Target, a DUF3012 domain-containing protein from Gammaproteobacteria: MQRLSINSFLKVVFLLAASGMLSACADKPGSEGWCEAQGEKNKSDWTGSDAKTYATHCVIESTTIGSEAWCDDLKGKPKSEWTTQEVADFAQYCVVEAVSQ

Starting design, a 93-residue minibinder: SKEDEENKAILEADFKILDKLRAEYKILANLAKDKKIKKILEKKAENLKILIEAEKGLVDKNPKELAKLVAKIIKMIQKDVEKIAKKVEKSNN

A model of the two together, with the target as the first chain:
């Protein structure tokens, strides 16, 4: 009797722990998944904490030189306002080292 | 100035070279059978078009500095075209 109860209890605890771990990882503030979800919310629904987290963790990814987001952002900038450094970086990271997902 | 006119003439020739390299990316994209490689080549061609437009917008600001940079960019892209052409050939078998 002891072995059957222990095995059933352990299976339930394991499933709950696994679900909790997956949920906690998926919802971590500032993660890539969190940033995408937060950006889709109406701004009226944002807390001050959400706004701070978004500005510090999500915007930083879009300003990483050579990321796909950085390349897309630079394409939106008026071309006469590009610096020679931006031209050099775009050639290297957005043309030569272009990636597709 | 006379030096600026010479560098602008170099840049006009270099823009034509960059346009040819852009066309080579497009040709390779059409030949590529692998969908990921095709998408990368299409992105390279589109971004090179945008790069050329941005370079043309800077010609009058500092043609000497720009001409030096564009010469380096051409060499880098020529090397990449050779590299990715081999990748297309391998992936097509």
């Amino acid at each position: 009797m002891q072995r059957l109860s222990i095995n059933s209890f352990l299976k339930v605890v394991f499933l709950l722990a696994a679900s909790g771990m997956l949920s906690a990882c998926a919802d971590k503030p500032g993660s890539e998944g969190w940033c995408e979800a937060q950006g889709e919310k109406n701004k009226s629904d944002w807390t001050g904490s959400d706004a701070k987290t978004y500005a510090t963790h999500c915007v930083i990814e879009s300003t990483t030189i050579g990321s796909e987001a950085w390349c897309d952002d630079l394409k939106g900038k008026p071309k006469s306002e590009w610096t020679t450094q931006e031209v050099a970086d775009f050639a290297q990271y957005c043309v030569v080292e272009a990636v597709s997902q | 100035s006379k030096e600026d006119e010479e560098n602008k003439a170099i840049l006009e020739a270099d823009f034509k070279i960059l346009d040819k390299l852009r066309a080579e990316y497009k040709i390779l994209a059409n030949l590529a059978k692998d969908k990921k490689i095709k998408k990368i080549l299409e992105k390279k061609a589109e971004n090179l078009k945008i790069l050329i437009e941005a370079e043309k917008g800077l010609v009058d600001k500092n043609p000497k500095e720009l001409a030096k940079l564009v010469a380096k960019i051409i060499k880098m892209i020529q090397k990449d075209v050779e590299k990715i052409a081999k990748k297309v050939e391998k992936s097509n078998n």

The site is a largely helical stretch of the target from Lys75 to Ser100, which the binder meets mainly through its second and third helices. All structures and binding changes here are computed predictions, not experimental observations. Each mutant is made from the working design, the best so far, and compared with it.

## Mutant 1

What happens to binding if we introduce E53D/L58K?

Predicted binding falls sharply. The shorter Asp53 loses the salt bridge to target Lys79. Lys58, replacing a leucine that only grazes the target, hydrogen-bonds to the backbone of target Lys79 and Trp82, but binder Ile50, Leu51 and Lys61 lose contacts. The new bonds may come at the expense of the surrounding fit.

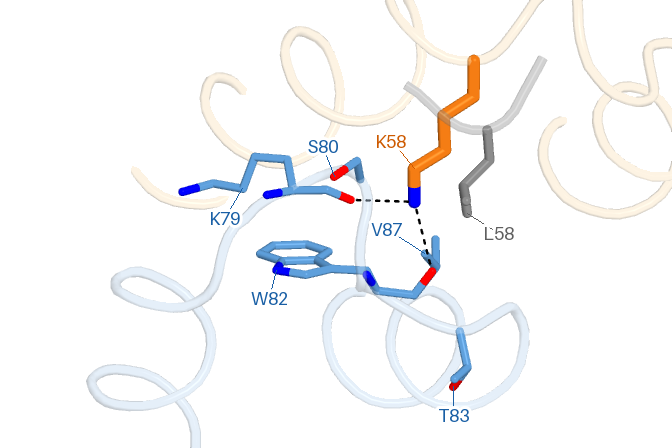
L58K beside target Lys79, Ser80 and Trp82, with the old side chain gray, the new one orange and target residues blue. Here and below, any dashes link polar atoms that lie close in one sampled model; a bond that most other predictions lack is treated as absent in the text.

## Mutant 2

Will the target be bound less tightly after K39P/L69N?

Yes, far less tightly by prediction, and no reliable pose emerges. Proline may disrupt the binder's second helix, while polar asparagine seems a poor substitute for Leu69 against target Thr84, Val87 and Ala88. Either could be responsible.

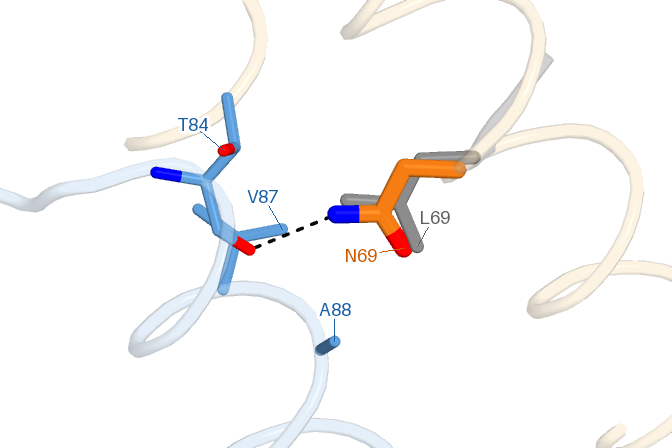
L69N with target Thr84, Val87 and Ala88.

## Mutant 3

Is the K43A/E53K version a better binder than the working design?

No, they are predicted to be on par, so the starting design stays. The salt bridges to target Glu68 and Lys79 disappear, as do Lys43's contacts with target Ala98 and Val99, while binder Ile40 settles against Val99. Neither bridge appears essential.

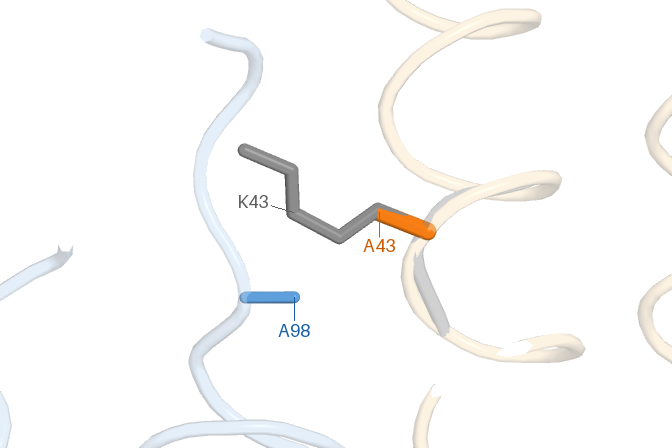
K43A near target Ala98, with the old binder laid onto the new pose.

## Mutant 4

How does K39A/I40T compare with the working design?

It is predicted to outperform it, and both changes are carried forward. Binder position 39 only brushes target Ser100, before and after. Thr40 replaces a loosely touching isoleucine and hydrogen-bonds to the Ser100 backbone. A small polar residue suits this loop and may explain the gain, though neither change is tested alone.

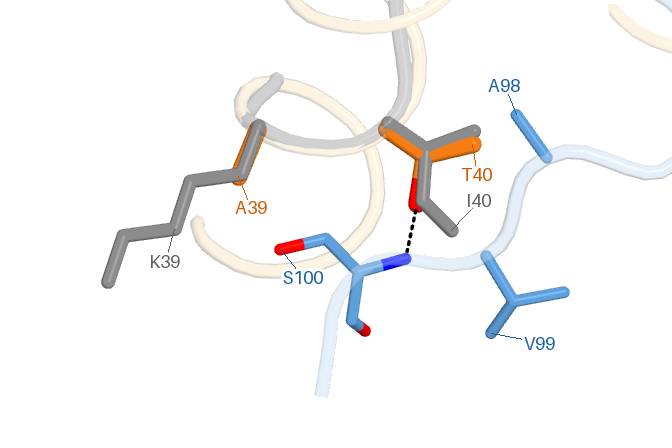
I40T and K39A with target Ala98, Val99 and Ser100.

## Mutant 5

Say we build A39N/D80V into the binder: gain, loss or no real change?

A large predicted loss. Binder Asp80 rests against target Val96, so valine might look a natural fit, but the mutant cannot be placed confidently on the target. Both new residues are modest helix formers, though no contacts are available to establish a cause.

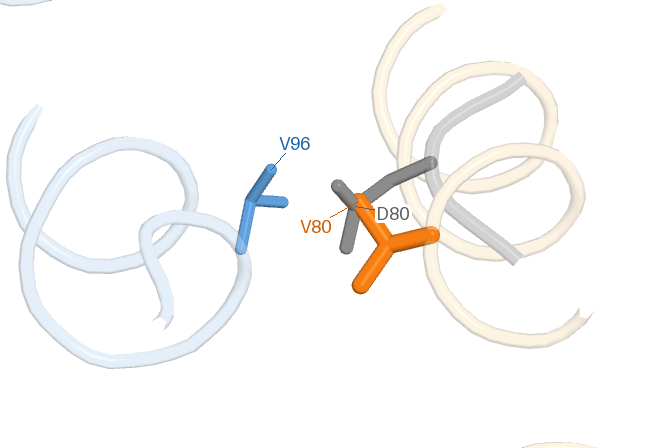
D80V with target Val96.

## Mutant 6

What does introducing K36T/M76Y do to binding?

Binding is predicted to decrease. Binder position 36 stays peripheral. Flexible Met76 fits against target Ala91, Gln92 and Val96, whereas Tyr76 only skims Val96, suggesting that a rigid ring cannot follow this surface.

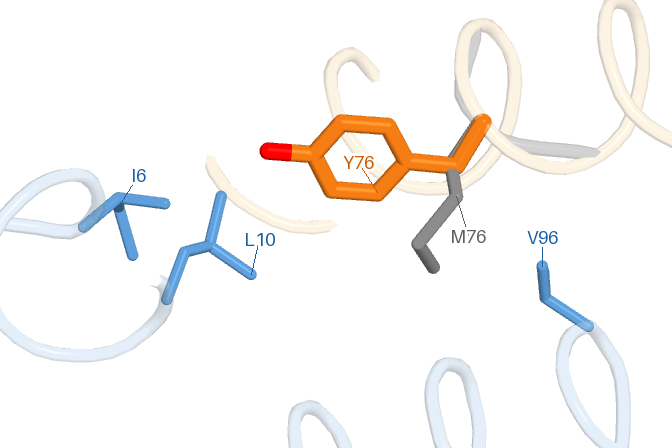
M76Y with target Ile6, Leu10 and Val96, the old binder overlaid on the new pose.

## Mutant 7

Does N47F/K61S loosen the hold on the target?

Yes, the computed hold is much weaker. Binder Asn47 hydrogen-bonds to target Lys75 and the Cys94 backbone. Phe47 lies against target Cys71, Lys75, Phe90 and Cys94 but makes neither bond, and Ser61 drops the bond to the target's Ser80 backbone. A new salt bridge from binder Glu46 to Lys75 apparently cannot compensate.

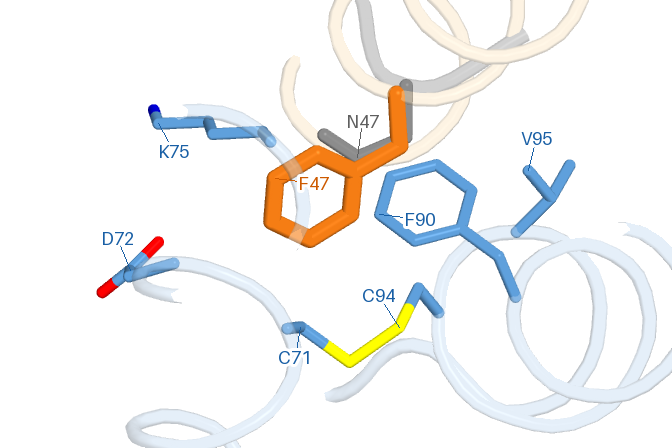
N47F among target Cys71, Lys75, Phe90 and Cys94.

## Mutant 8

Does A39S/N47L make a better binder?

No, it is predicted to be far poorer, with no dependable pose. Leucine is close to asparagine in size but cannot form its side-chain hydrogen bonds. Together with the previous mutant, this suggests that binder position 47 needs its polar group, although Ser39 may contribute.

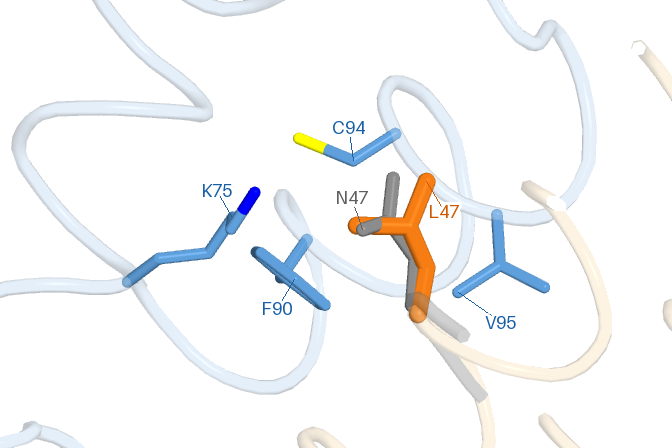
N47L with target Lys75, Phe90, Cys94 and Val95.

## Mutant 9

How does K44M/L51I fare against the working design?

It is expected to underperform badly, and its placement is uncertain. Methionine lacks the amine with which binder Lys44 can bond to the backbone of target Val95 and Val96. Isoleucine branches closer to the backbone than Leu51, which may spoil the fit against target Val87, Phe90 and Ala91.

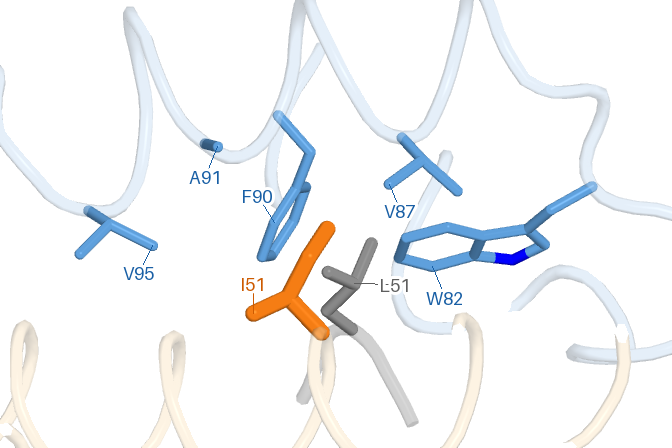
L51I with target Val87, Phe90 and Ala91.

## Mutant 10

Suppose the binder carries L51A/L69V: is binding gained, lost or unchanged?

The prediction is a loss. Of the target residues each leucine covers, Ala51 keeps only Phe90 and Val69 only Ala88, and neither reaches Val87. Hydrophobic character seems insufficient here without enough length.

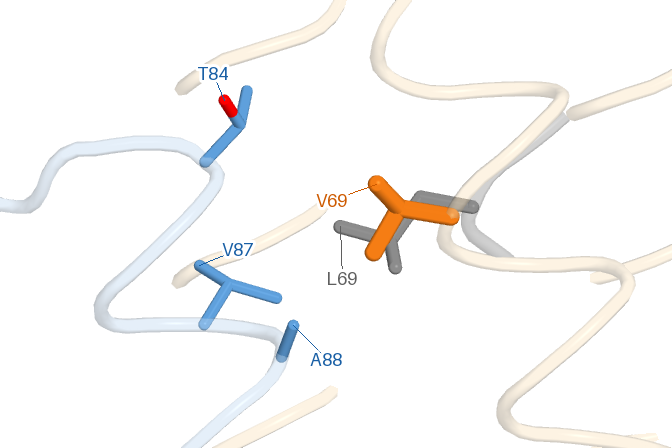
L69V with target Thr84, Val87 and Ala88.

## Mutant 11

What happens to binding with K43L/I50V?

Predicted binding increases, and this becomes the working design. Leu43 gives up the salt bridge to target Glu68 but stays against Ala98, while Val50 retains isoleucine's contacts with target Lys75, Trp82 and Phe90. Leucine may suit the nonpolar Ala98 better, but the contacts do not explain the gain.

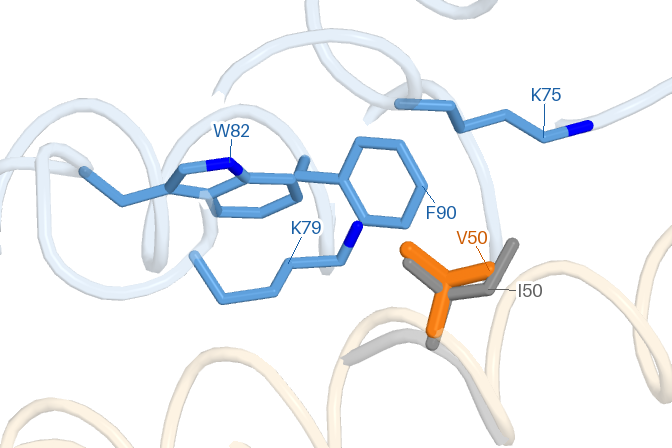
I50V with target Lys75, Lys79, Trp82 and Phe90.

## Mutant 12

Will T40I/I52L leave the target less tightly bound?

Yes, modelled binding is weaker. Restoring Ile40 removes the hydrogen bond to the target's Ser100 backbone, while binder position 52 has no lasting contact in either form. This strengthens the case for Thr40, though an effect of Leu52 within the binder remains possible.

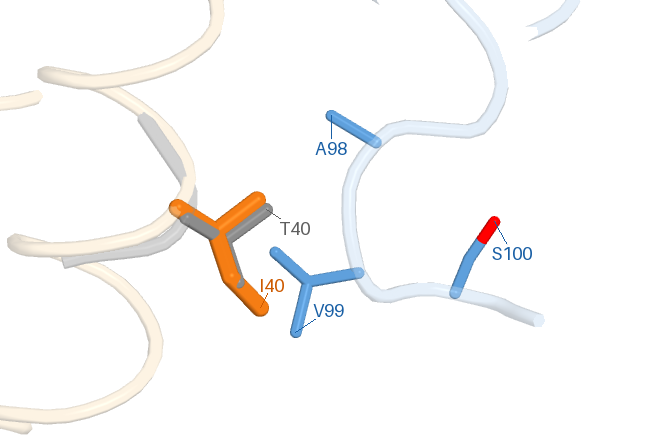
T40I with target Ala98, Val99 and Ser100.

## Mutant 13

Is K44Y/A54G an improvement on the working design?

No, it is a much poorer binder in the prediction. Tyr44 lies along target Cys94 to Glu97 and makes backbone hydrogen bonds, but binder Thr40 and Leu43 lose their hold on the adjoining loop. Gly54 gives up alanine's packing against target Lys79 and Trp82 and may loosen the helix. Contacts gained elsewhere seem not to offset this.

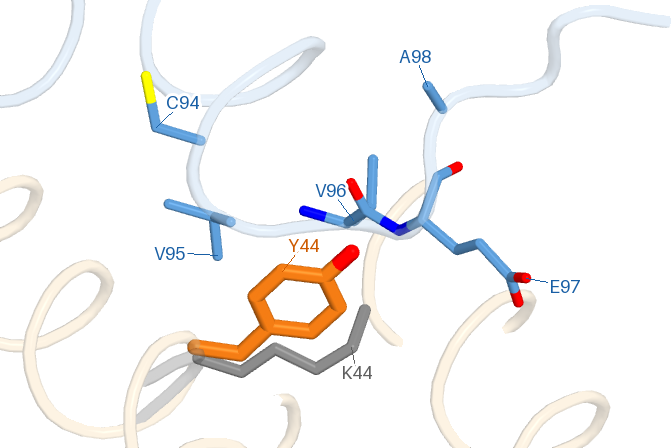
K44Y along target Cys94 to Ala98.

## Mutant 14

How does Y25F/E53M measure up to the working design?

It is predicted to match it, and is not kept. Phe25 touches target Val95 more lightly than tyrosine does, and binder position 53, by now only grazing target Lys79, does the same as methionine. Both changes appear tolerated.

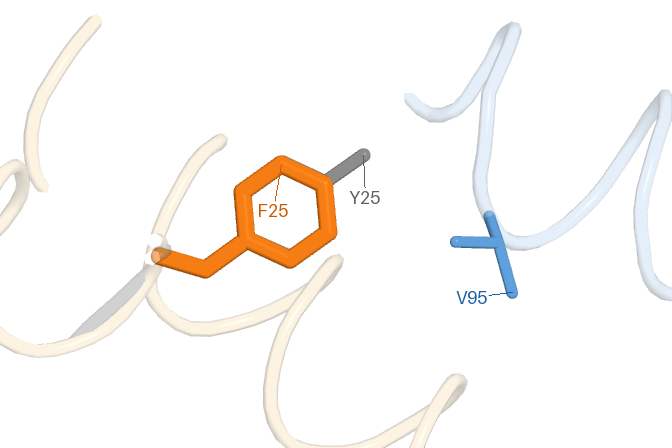
Y25F with target Val95.

## Mutant 15

Say we put in L43K/E55M: gain, loss or little difference?

A predicted loss, despite added contacts. Lys43 restores the salt bridge to target Glu68, and Met55 packs against target Val87. The contacts do not account for the result, but it fits a preference for leucine at binder position 43, with Met55's share unknown.

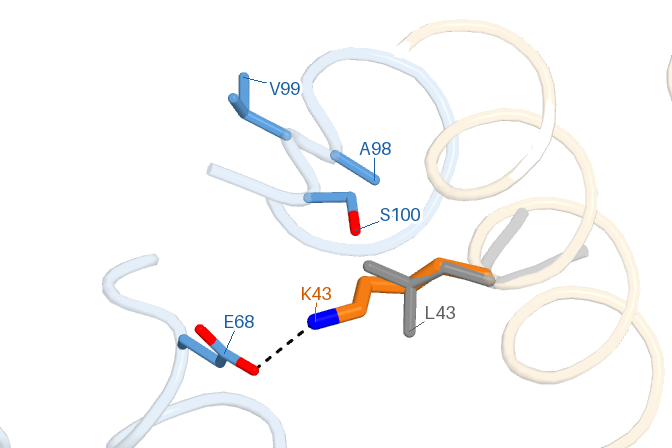
L43K with target Glu68 and Ala98 to Ser100.

## Mutant 16

What becomes of binding after E53A/E55N?

It decreases in the prediction. These binder positions make only glancing contact with target Lys79 and Val87, before and after, so contacts offer no explanation. Removing two negative charges or weakening the helix might matter.

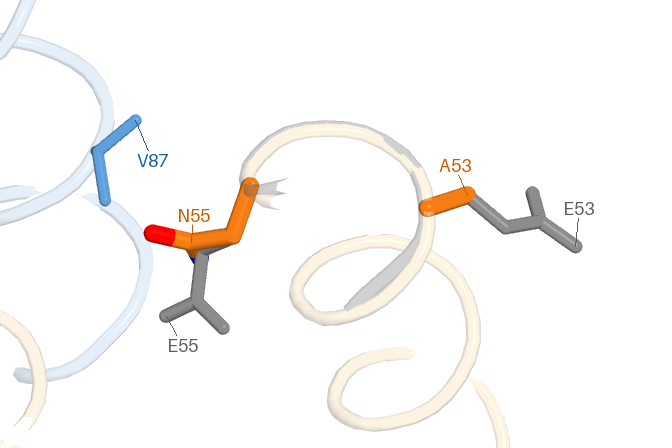
E53A and E55N near target Val87, with the old binder superimposed on the new pose.

## What the target wants

The best design carries K39A/I40T/K43L/I50V. It is predicted to bind far better than the starting design, with a confidently modelled interface.

Final sequence: SKEDEENKAILEADFKILDKLRAEYKILANLAKDKKIKATLELKAENLKVLIEAEKGLVDKNPKELAKLVAKIIKMIQKDVEKIAKKVEKSNN

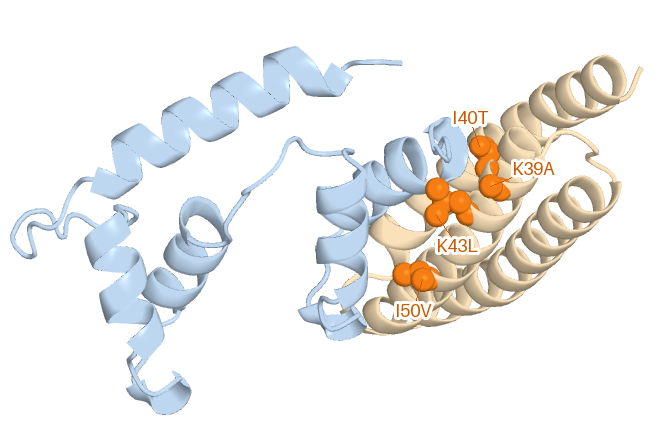
The final complex, with the target pale blue, the binder pale orange and side chains that differ from the start as orange spheres.

The predictions favor a closely fitted aliphatic center. Binder Val50 and Ala54 meet target Trp82, leucines at 51 and 69 cover the patch around target Val87, and flexible Met76 reaches target Ala91 and Val96. Binder Leu48, Ile73 and Ile77 add packing, but are untested.

Around this center, the predictions favor hydrogen bonds to the target's backbone: binder Thr40 to Ser100, Lys44 to Val95 and Val96, Asn47 to Cys94, and Lys61 to Ser80. They also support keeping binder Ala39, Leu43, Leu58 and Asp80, while salt bridges from positions 43 and 53 appear dispensable.

They disfavor shortening the central leucines, placing aromatic rings at 44, 47 or 76, making 47 nonpolar, and putting proline or glycine in the second helix. Because every mutant pairs two changes, each preference for a single position remains an inference.